The starting design is a 74-residue minibinder with three helices, set against a DUF6924 domain-containing protein from Actinomycetes. Every structure and outcome here is a computer prediction, with binding judged by how a model scores the interface.

Target: MTTLPSSPVLVRTWFGDDDAWAALAEEARTPSEDGFLAHLSLVDDRAFEGMDADALRAKQTAGPIVSFLADETTLTSAEHPVLAVWVLPRADGGFRPFRVLPAHLWSVENNINLANMDWADFTTSTGEDGVFRGF

Starting design: MLSPEEREELYEEIREIIRAEGVKSVPFPGPAENQAAFYRLFESGDAEAAAEFLIRFNRGSPEERRELLEALAR

Structure prediction before any mutation:
């Protein structure tokens, strides 16, 4: 059985464009203008092809509160909207995922995984298209 | 190591304390060692200590935030 790290992750789930993944990976490793960076392990393993939010939750029960998926939407869209997934188990079935641009992964990861902000702080700050582009 | 249930309870307890204080949250800065130090505080299971740190951090000036992170990393 293939495992994920116990750290927050960005998991590649679509393998149709290696250059798009490489570009996303570089974006994810680039600190913000003010020096903030998401604490992510980047996972490029075909074993996770097609992984969805439910599958990610099942594999990260002992690690972070939020982790991320790079799916077909992420890697075929010019802005690379990454799927933010609440992975901490909850009795109510968790929260609905939302999209976040790579430049703002740090904000979601830092503030959720450190209990500094609520999920709703981000979901109420998305654009009309449901994508979080910063506060 | 905390169980998933213990982590959810800890998260909710921390959020409850912070919300009760009415503190406006600010982004938590890098670099990664600052985050690792706070994760160790979170993993200790001490919701009051974690919330107190975040409250002081969120209320602080940029300099006070830097000092808090440096102290945490020691």
């Amino acid at each position: 059985m293939t495992t994920l790290p116990s750290s927050p992750v960005l998991v590649r789930t679509w393998f149709g464009d290696d250059d798009a993944w490489a570009a996303l990976a570089e974006e994810a490793r680039t600190p913000s203008e003010d020096g903030f960076l998401a604490h992510l392990s980047l996972v490029d393993d075909r074993a996770f092809e097609g992984m969805d939010a439910d599958a990610l939750r099942a594999k990260q029960t002992a690690g972070p509160i939020v982790s991320f998926l790079a799916d077909e939407t992420t890697l075929t869209s010019a802005e690379h909207p990454v799927l933010a997934v609440w992975v901490l188990p909850r009795a109510d079935g968790g929260f609905r995922p939302f999209r976040v641009l790579p430049a703002h992964l740090w904000s979601v990861e830092n503030n959720i995984n450190l209990a500094n902000m609520d999920w709703a702080d981000f979901t109420t700050s998305t654009g009309e298209d449901g994508v979080f582009r910063g506060f | 190591m905390l169980s998933p249930e213990e982590r959810e309870e800890l998260y909710e307890e921390i959020r409850e304390i912070i919300r009760a204080e009415g503190v406006k949250s600010v982004p938590f800065p890098g670099p990664a060692e600052n985050q690792a130090a706070f994760y160790r505080l979170f993993e200790s299971g001490d919701a009051e200590a974690a919330a107190e740190f975040l409250i002081r951090f969120n209320r602080g000036s940029p300099e006070e935030r830097r000092e808090l992170l440096e102290a945490l990393a020691r």

The binder's first helix runs from the target's Pro89 to its Asp118. A loop and the second helix lie near target Phe36 and Leu114, and the third helix meets target Asn116. Below, changed residues belong to the binder, and the partners they touch belong to the target. Each mutant is built from the running best and compared with it.

Q: In the first helix, Arg15 hydrogen-bonds to the backbone of Ala115 and Asn116, and both it and Arg19 form salt bridges with Asp118. Pro27, in the loop, rests on Trp106. What does R15Y+R19Q+P27L do?

A: It is expected to hurt badly, and the model cannot place the binder reliably. Removing both positive partners of Asp118 is a plausible cause.

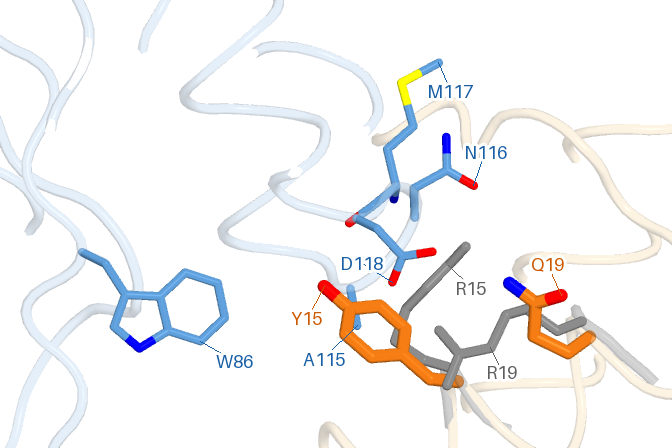
R15Y and R19Q overlaid on the earlier pose near target Asn116 and Asp118, with old side chains gray, new ones orange and target residues blue. The close-ups each come from a single predicted structure, whose polar contacts are dashed; the text follows the consensus of the predictions, so the two can differ.

Q: Phe28 in the loop lies against Leu114, while Ala32 in the second helix grazes His39. How does F28E+A32D fare?

A: It is inferior by the score, with no dependable pose. Two new acids may be costly on a partly nonpolar surface.

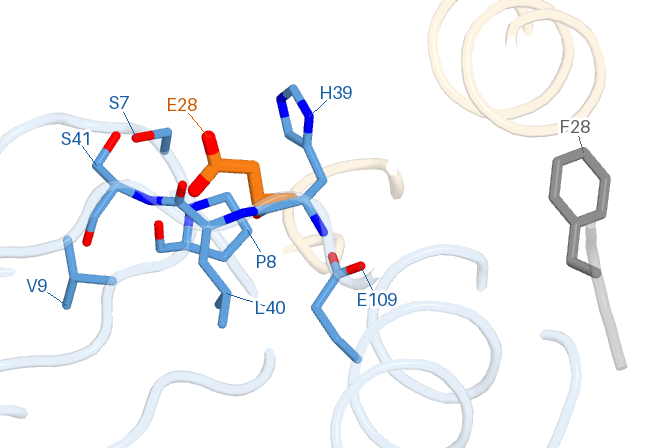
F28E overlaid on the earlier pose, with target Pro8, His39 and Glu109.

Q: Glu12 in the first helix pairs with Arg90, and Phe42 in the second brushes Ile65 and Ala115. What about E12I+F42Y?

A: The score is essentially unchanged, and the starting design stays. Ile12 finds no stable partner and Tyr42 remains marginal, so the Arg90 salt bridge looks dispensable.

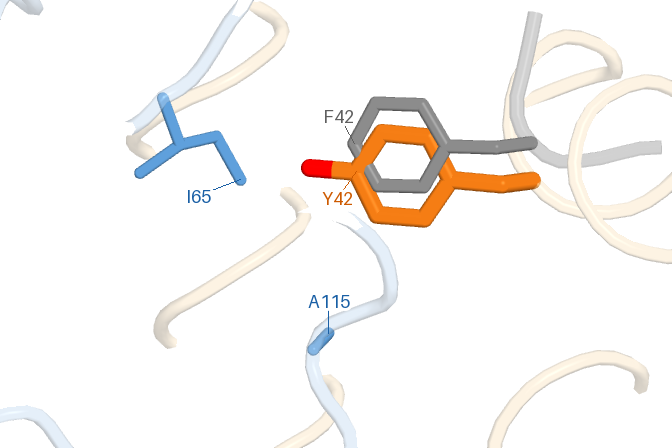
F42Y beside target Ile65 and Ala115.

Q: Tyr11 of the first helix sits against Ile65, Trp86 and Ala115 and hydrogen-bonds to the Met117 backbone. Ile14 also touches Ala115. What follows from Y11V+I14L?

A: The mutant is far inferior by the score, and its placement is uncertain. Valine probably cannot fill the ring's space, and it has no hydroxyl to bond with.

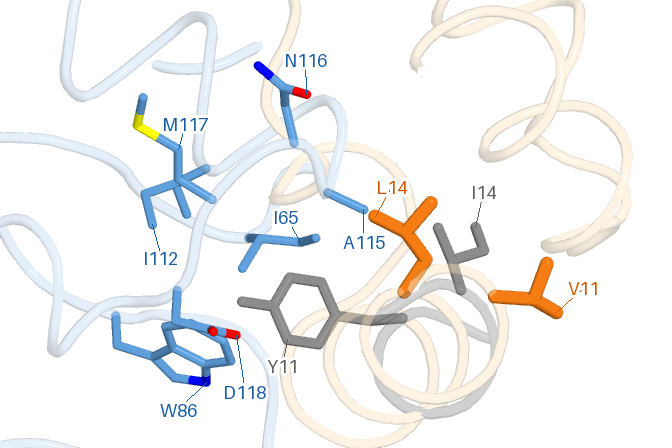
Y11V and I14L overlaid on the earlier pose, with target Ile65, Trp86 and Ala115.

Q: Arg7 bonds to the Gly63 backbone and touches Leu88, Gly30 skims Gly35, Phe36 and Asn110, and Tyr39 covers Asn113 and Leu114. How does R7M+G30F+Y39R compare?

A: It is expected to help and becomes the running best. Met7 keeps Leu88, Phe30 reaches Leu114 from the loop, and Arg39 takes over the Gly63 bond from the second helix. The likely benefit is more nonpolar contact with that bond preserved.

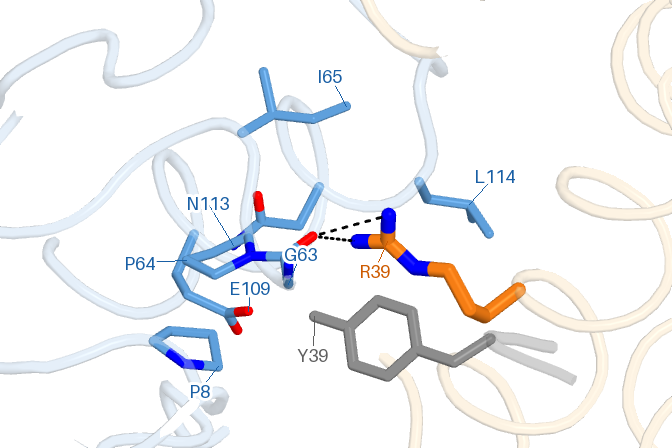
Y39R among target Gly63, Asn113 and Leu114.

Q: Ser25 in the loop bonds to the Asn116 backbone, Phe38 leans on Leu114, and Arg39 bonds to Gly63. What does S25P+F38L+R39M bring?

A: This one is expected to hurt. Leu38 still meets Leu114, but proline and methionine cannot donate the two hydrogen bonds, which may explain the drop.

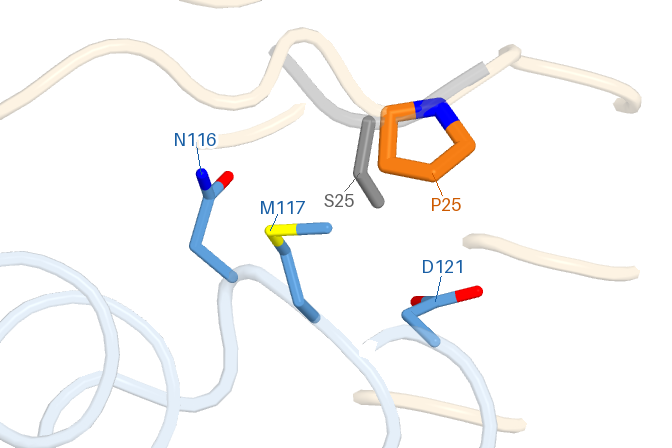
S25P next to target Asn116 and Met117.

Q: Phe28 now only grazes the target, Pro29 rests on Phe36, and Leu54 in the third helix touches Ala115 and Asn116. And F28V+P29L+L54I?

A: By the score it is much inferior, and the binder shifts. Val28 and Leu29 hardly reach Phe36, and Ile54 loses Ala115. Proline's rigidity may have been shaping the loop.

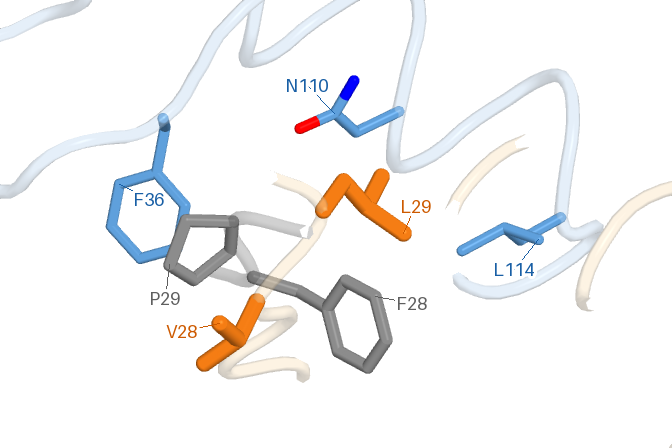
F28V and P29L near target Phe36 and Leu114, with the old binder overlaid on the new pose.

Q: Glu8 touches Leu88 and pairs with Arg90, Ala32 has no stable partner, and Gln35 lightly meets His39, Glu109 and Leu114. What comes of E8L+A32P+Q35Y?

A: Superior by the score, it becomes the running best. Leu8 lies on Leu88 and Pro89, while Pro32 makes only faint contact. Tyr35 presses against all three of glutamine's neighbors and hydrogen-bonds to Glu109. Closer packing apparently outweighs losing the salt bridges to Arg90.

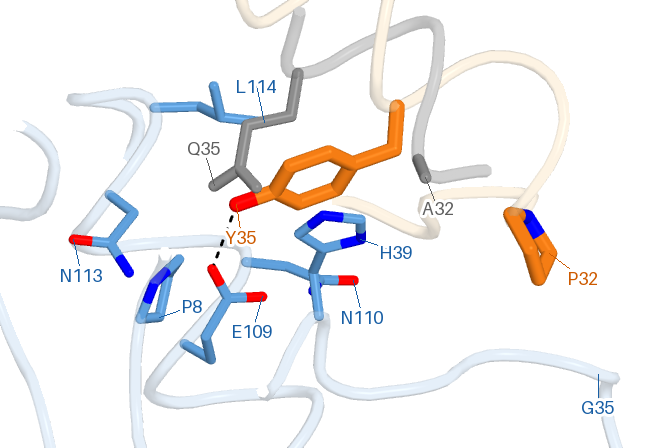
Q35Y and A32P with target His39, Glu109 and Leu114.

Q: Arg15 still holds Asp118 and the neighboring backbone, and Leu54 touches Asn116. How does R15L+L54F do?

A: It is expected to hurt greatly. Phe54 adds contact with Leu114, but Leu15 has neither hydrogen bonds nor a salt bridge. Packing alone seems a poor substitute at this polar spot.

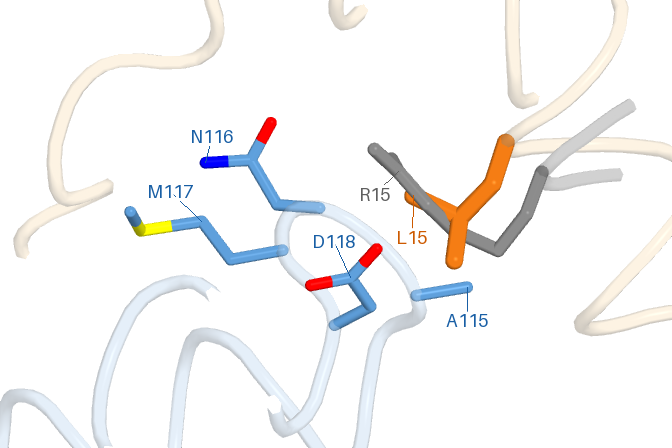
R15L beside target Ala115, Asn116 and Asp118.

Q: Val26 in the loop bonds to Asn116 through its own backbone, and Phe42 now lies on Ile65 and Ala115. What is the effect of V26G+F42I?

A: The pair is expected to help, and the running best now carries both changes. Gly26 loses the bond, and Ile42 meets Leu114 instead. A closer fit around Leu114 is possible, though the contacts do not clearly explain the gain.

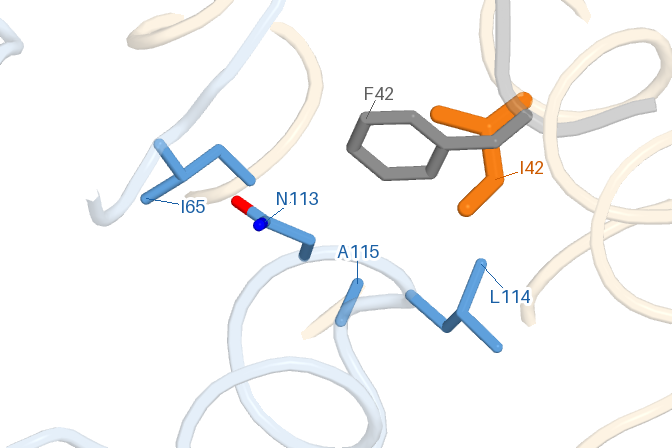
F42I with target Ile65, Leu114 and Ala115.

Q: Lys24 has no regular partner, Phe30 covers Leu114, and Tyr35 spans His39, Glu109 and Leu114. What about K24R+F30H+Y35L?

A: The score ranks it inferior. Arg24 stays free, His30 only brushes Phe36, and Leu35 keeps just Leu114. Less nonpolar cover and the missing Glu109 bond probably both matter.

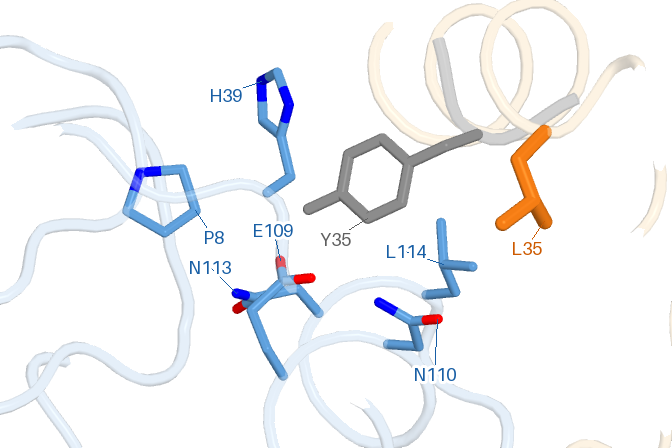
Y35L among target His39, Glu109 and Leu114.

Q: Leu8 rests on Leu88 and Pro89, and Leu54 on Ala115 and Asn116. How does L8K+L54K turn out?

A: It is expected to hurt. Lys8 keeps both partners and Lys54 bonds to the Leu114 backbone, but the binder's Asn58 loses its bond to Asn116. Partly burying two charges may also be costly.

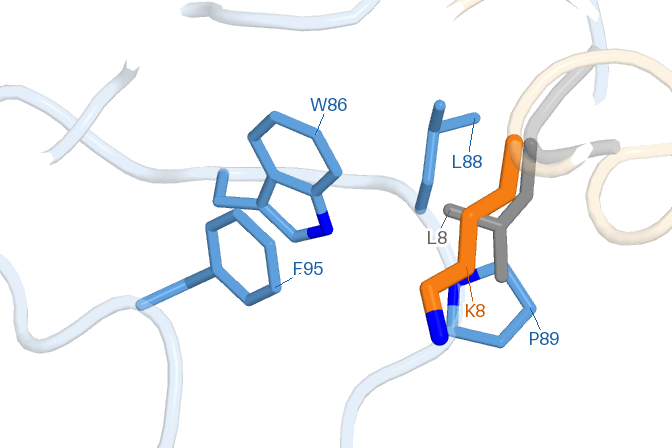
L8K near target Leu88 and Pro89.

Q: Tyr35 bonds to Glu109, while Arg39 now bonds to the backbones of both Gly63 and Asn113. What happens when Y35Q+R39Y restores the starting residues?

A: The mutant is markedly inferior by the score. Gln35 bonds to Asn110 and Tyr39 to Glu109, but the ring's packing at position 35 and both backbone bonds are gone. This suggests that at least one of the two earlier changes matters.

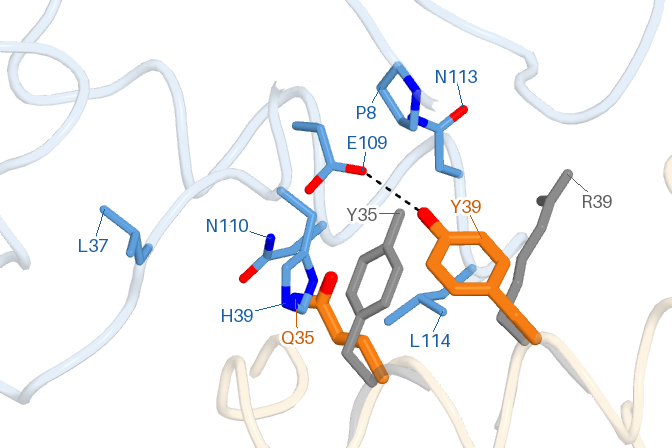
Y35Q and R39Y with target Glu109, Asn110 and Asn113.

Q: Tyr11 lies among Ile65, Trp86 and Ala115 and bonds to Met117, Phe38 meets Leu114, and Leu54 touches Ala115 and Asn116. What does Y11H+F38W+L54V do?

A: Expect it to hurt a great deal. Trp38 retains Leu114, Val54 loses Ala115, and His11 keeps its packing without the Met117 bond. Histidine, like valine, may be too short here.

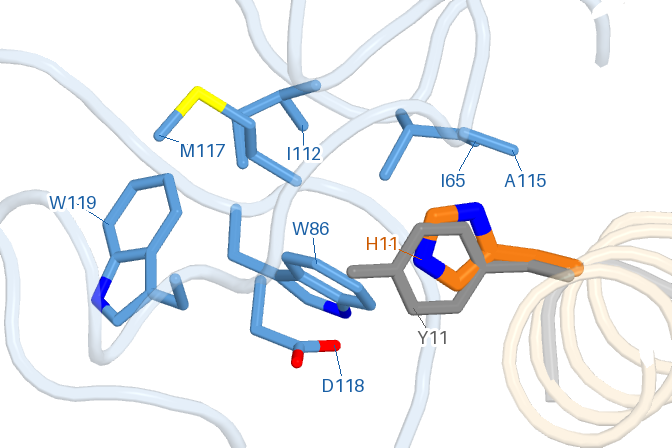
Y11H with target Ile65, Trp86 and Met117.

Q: Glu5 touches Pro89, Leu8 meets Leu88 and Pro89, and Tyr35 lies across His39, Glu109 and Leu114. And E5Y+L8F+Y35S?

A: It comes out far inferior by the score. Tyr5 keeps Pro89 and Phe8 reaches Trp86 and Phe95, but Ser35 offers only a bond to His39. The extra aromatic contact apparently cannot replace the ring at position 35.

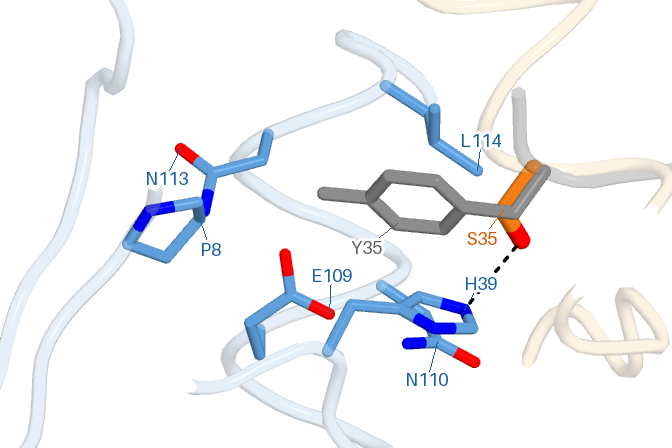
Y35S near target His39, Glu109 and Leu114.

Q: Met7 lies on Ile65 and Leu88, and Arg15 engages Ala115 through Asp118. How does M7R+R15K compare?

A: It is expected to hurt severely. Arg7 regains the Gly63 bond but loses Ile65. Lys15 keeps the salt bridge and the Asn116 bond while losing Ala115 and Met117, so charge alone may not suffice.

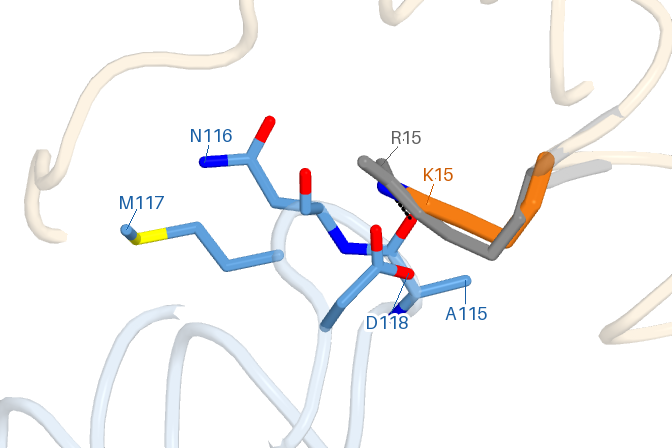
R15K with target Ala115, Asn116 and Asp118.

Q: Arg15, Ser25 and Arg39 all hydrogen-bond to the target's backbone. What results from R15K+S25P+R39M?

A: The result is much inferior by the score. This time Lys15 keeps both backbone bonds and the salt bridge, though not arginine's packing. Pro25 and Met39 lose their hydrogen bonds, probably a large part of the cost.

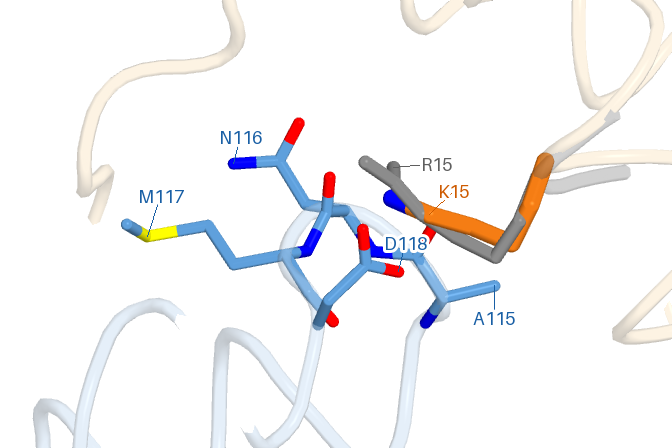
R15K beside target Asn116, Met117 and Asp118.

Q: Phe28 skims Asn111 and Asn116. In the third helix, Leu54 touches Ala115 and Asn116, and Asn58 bonds to Asn116. What about F28I+L54R+N58V?

A: These changes are expected to hurt heavily. Ile28 gains a backbone bond to Asn111 and Arg54 bonds to Asn116, but Val58 cannot, and the binder's Arg39 loses both backbone bonds. The new bonds seem not to repay those lost.

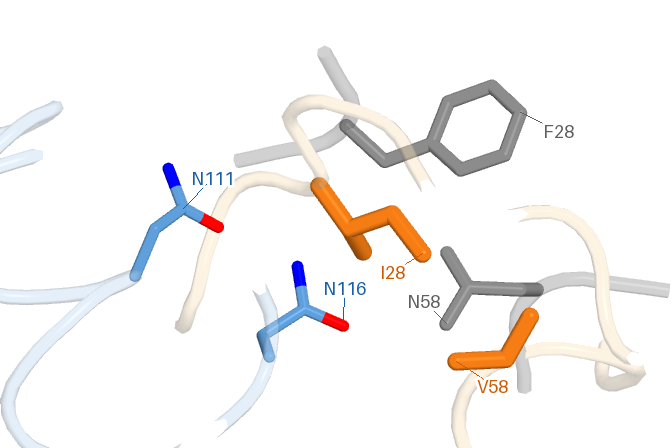
F28I and N58V with target Asn111 and Asn116.

Q: Glu5 meets Pro89, Arg15 pairs with Asp118, and Leu54 rests on Ala115 and Asn116. How does E5A+R15N+L54Y fare?

A: The score finds it far inferior. Ala5 loses contact, and Asn15 keeps the Ala115 bond but no salt bridge. Tyr54 bonds to the Leu114 backbone while the binder's Asn58 lets go of Asn116. Asparagine likely lacks the reach and charge that suit position 15.

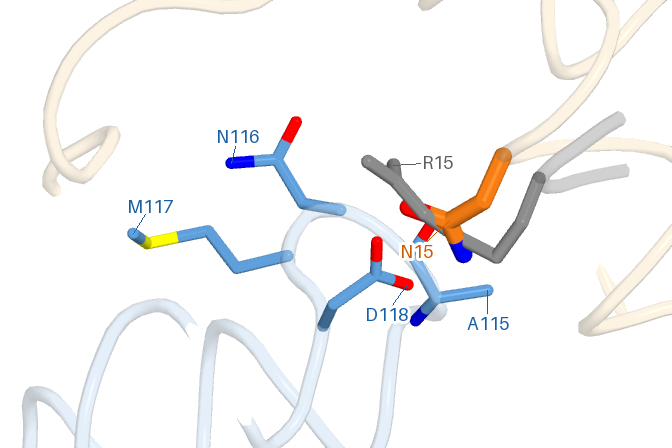
R15N near target Ala115 and Asp118.

The best design overall carries R7M+E8L+V26G+G30F+A32P+Q35Y+Y39R+F42I. It is far superior to the start by the score, and its predicted interface is confident.

Final design: MLSPEEMLELYEEIREIIRAEGVKSGPFPFPPENYAAFRRLIESGDAEAAAEFLIRFNRGSPEERRELLEALAR

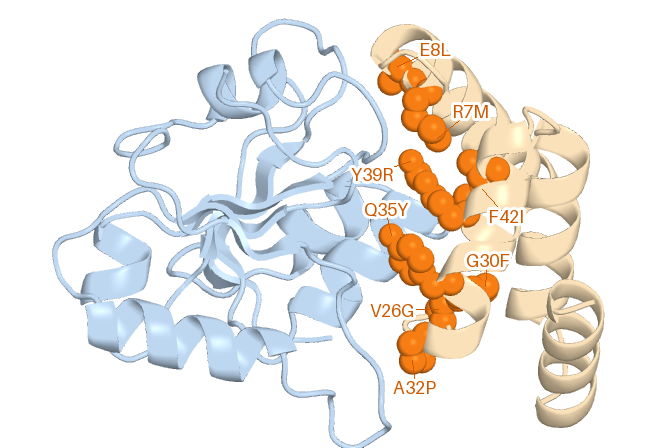
The final complex, with the target pale blue, the binder pale orange and side chains that differ from the start as orange spheres.

Since changes always came in groups, the role of each position is an inference. The predictions favor a binder that grips the target from Asn113 to Asp118. Binder Tyr11 supplies a ring against Ile65 and Trp86 and a hydroxyl for the Met117 backbone, and binder Arg15 combines backbone bonds, packing and a salt bridge to Asp118. The binder's Ser25 and Asn58 provide small polar partners for Asn116, with its Leu54 packed alongside.

Target Leu114 appears to prefer nonpolar cover, given by binder Phe30, Tyr35, Phe38 and Ile42. Tyr35 also bonds to target Glu109, and binder Arg39 reaches the backbone of target Gly63 and Asn113. Near target Leu88, the favored binder residues are nonpolar Met7 and Leu8, while salt bridges to target Arg90 look optional.

The predictions argue against shrinking binder Tyr11 or Tyr35, replacing Arg15 or Leu54, removing the hydrogen-bond donors at positions 25 and 39, or adding acids at 28 and 32 together.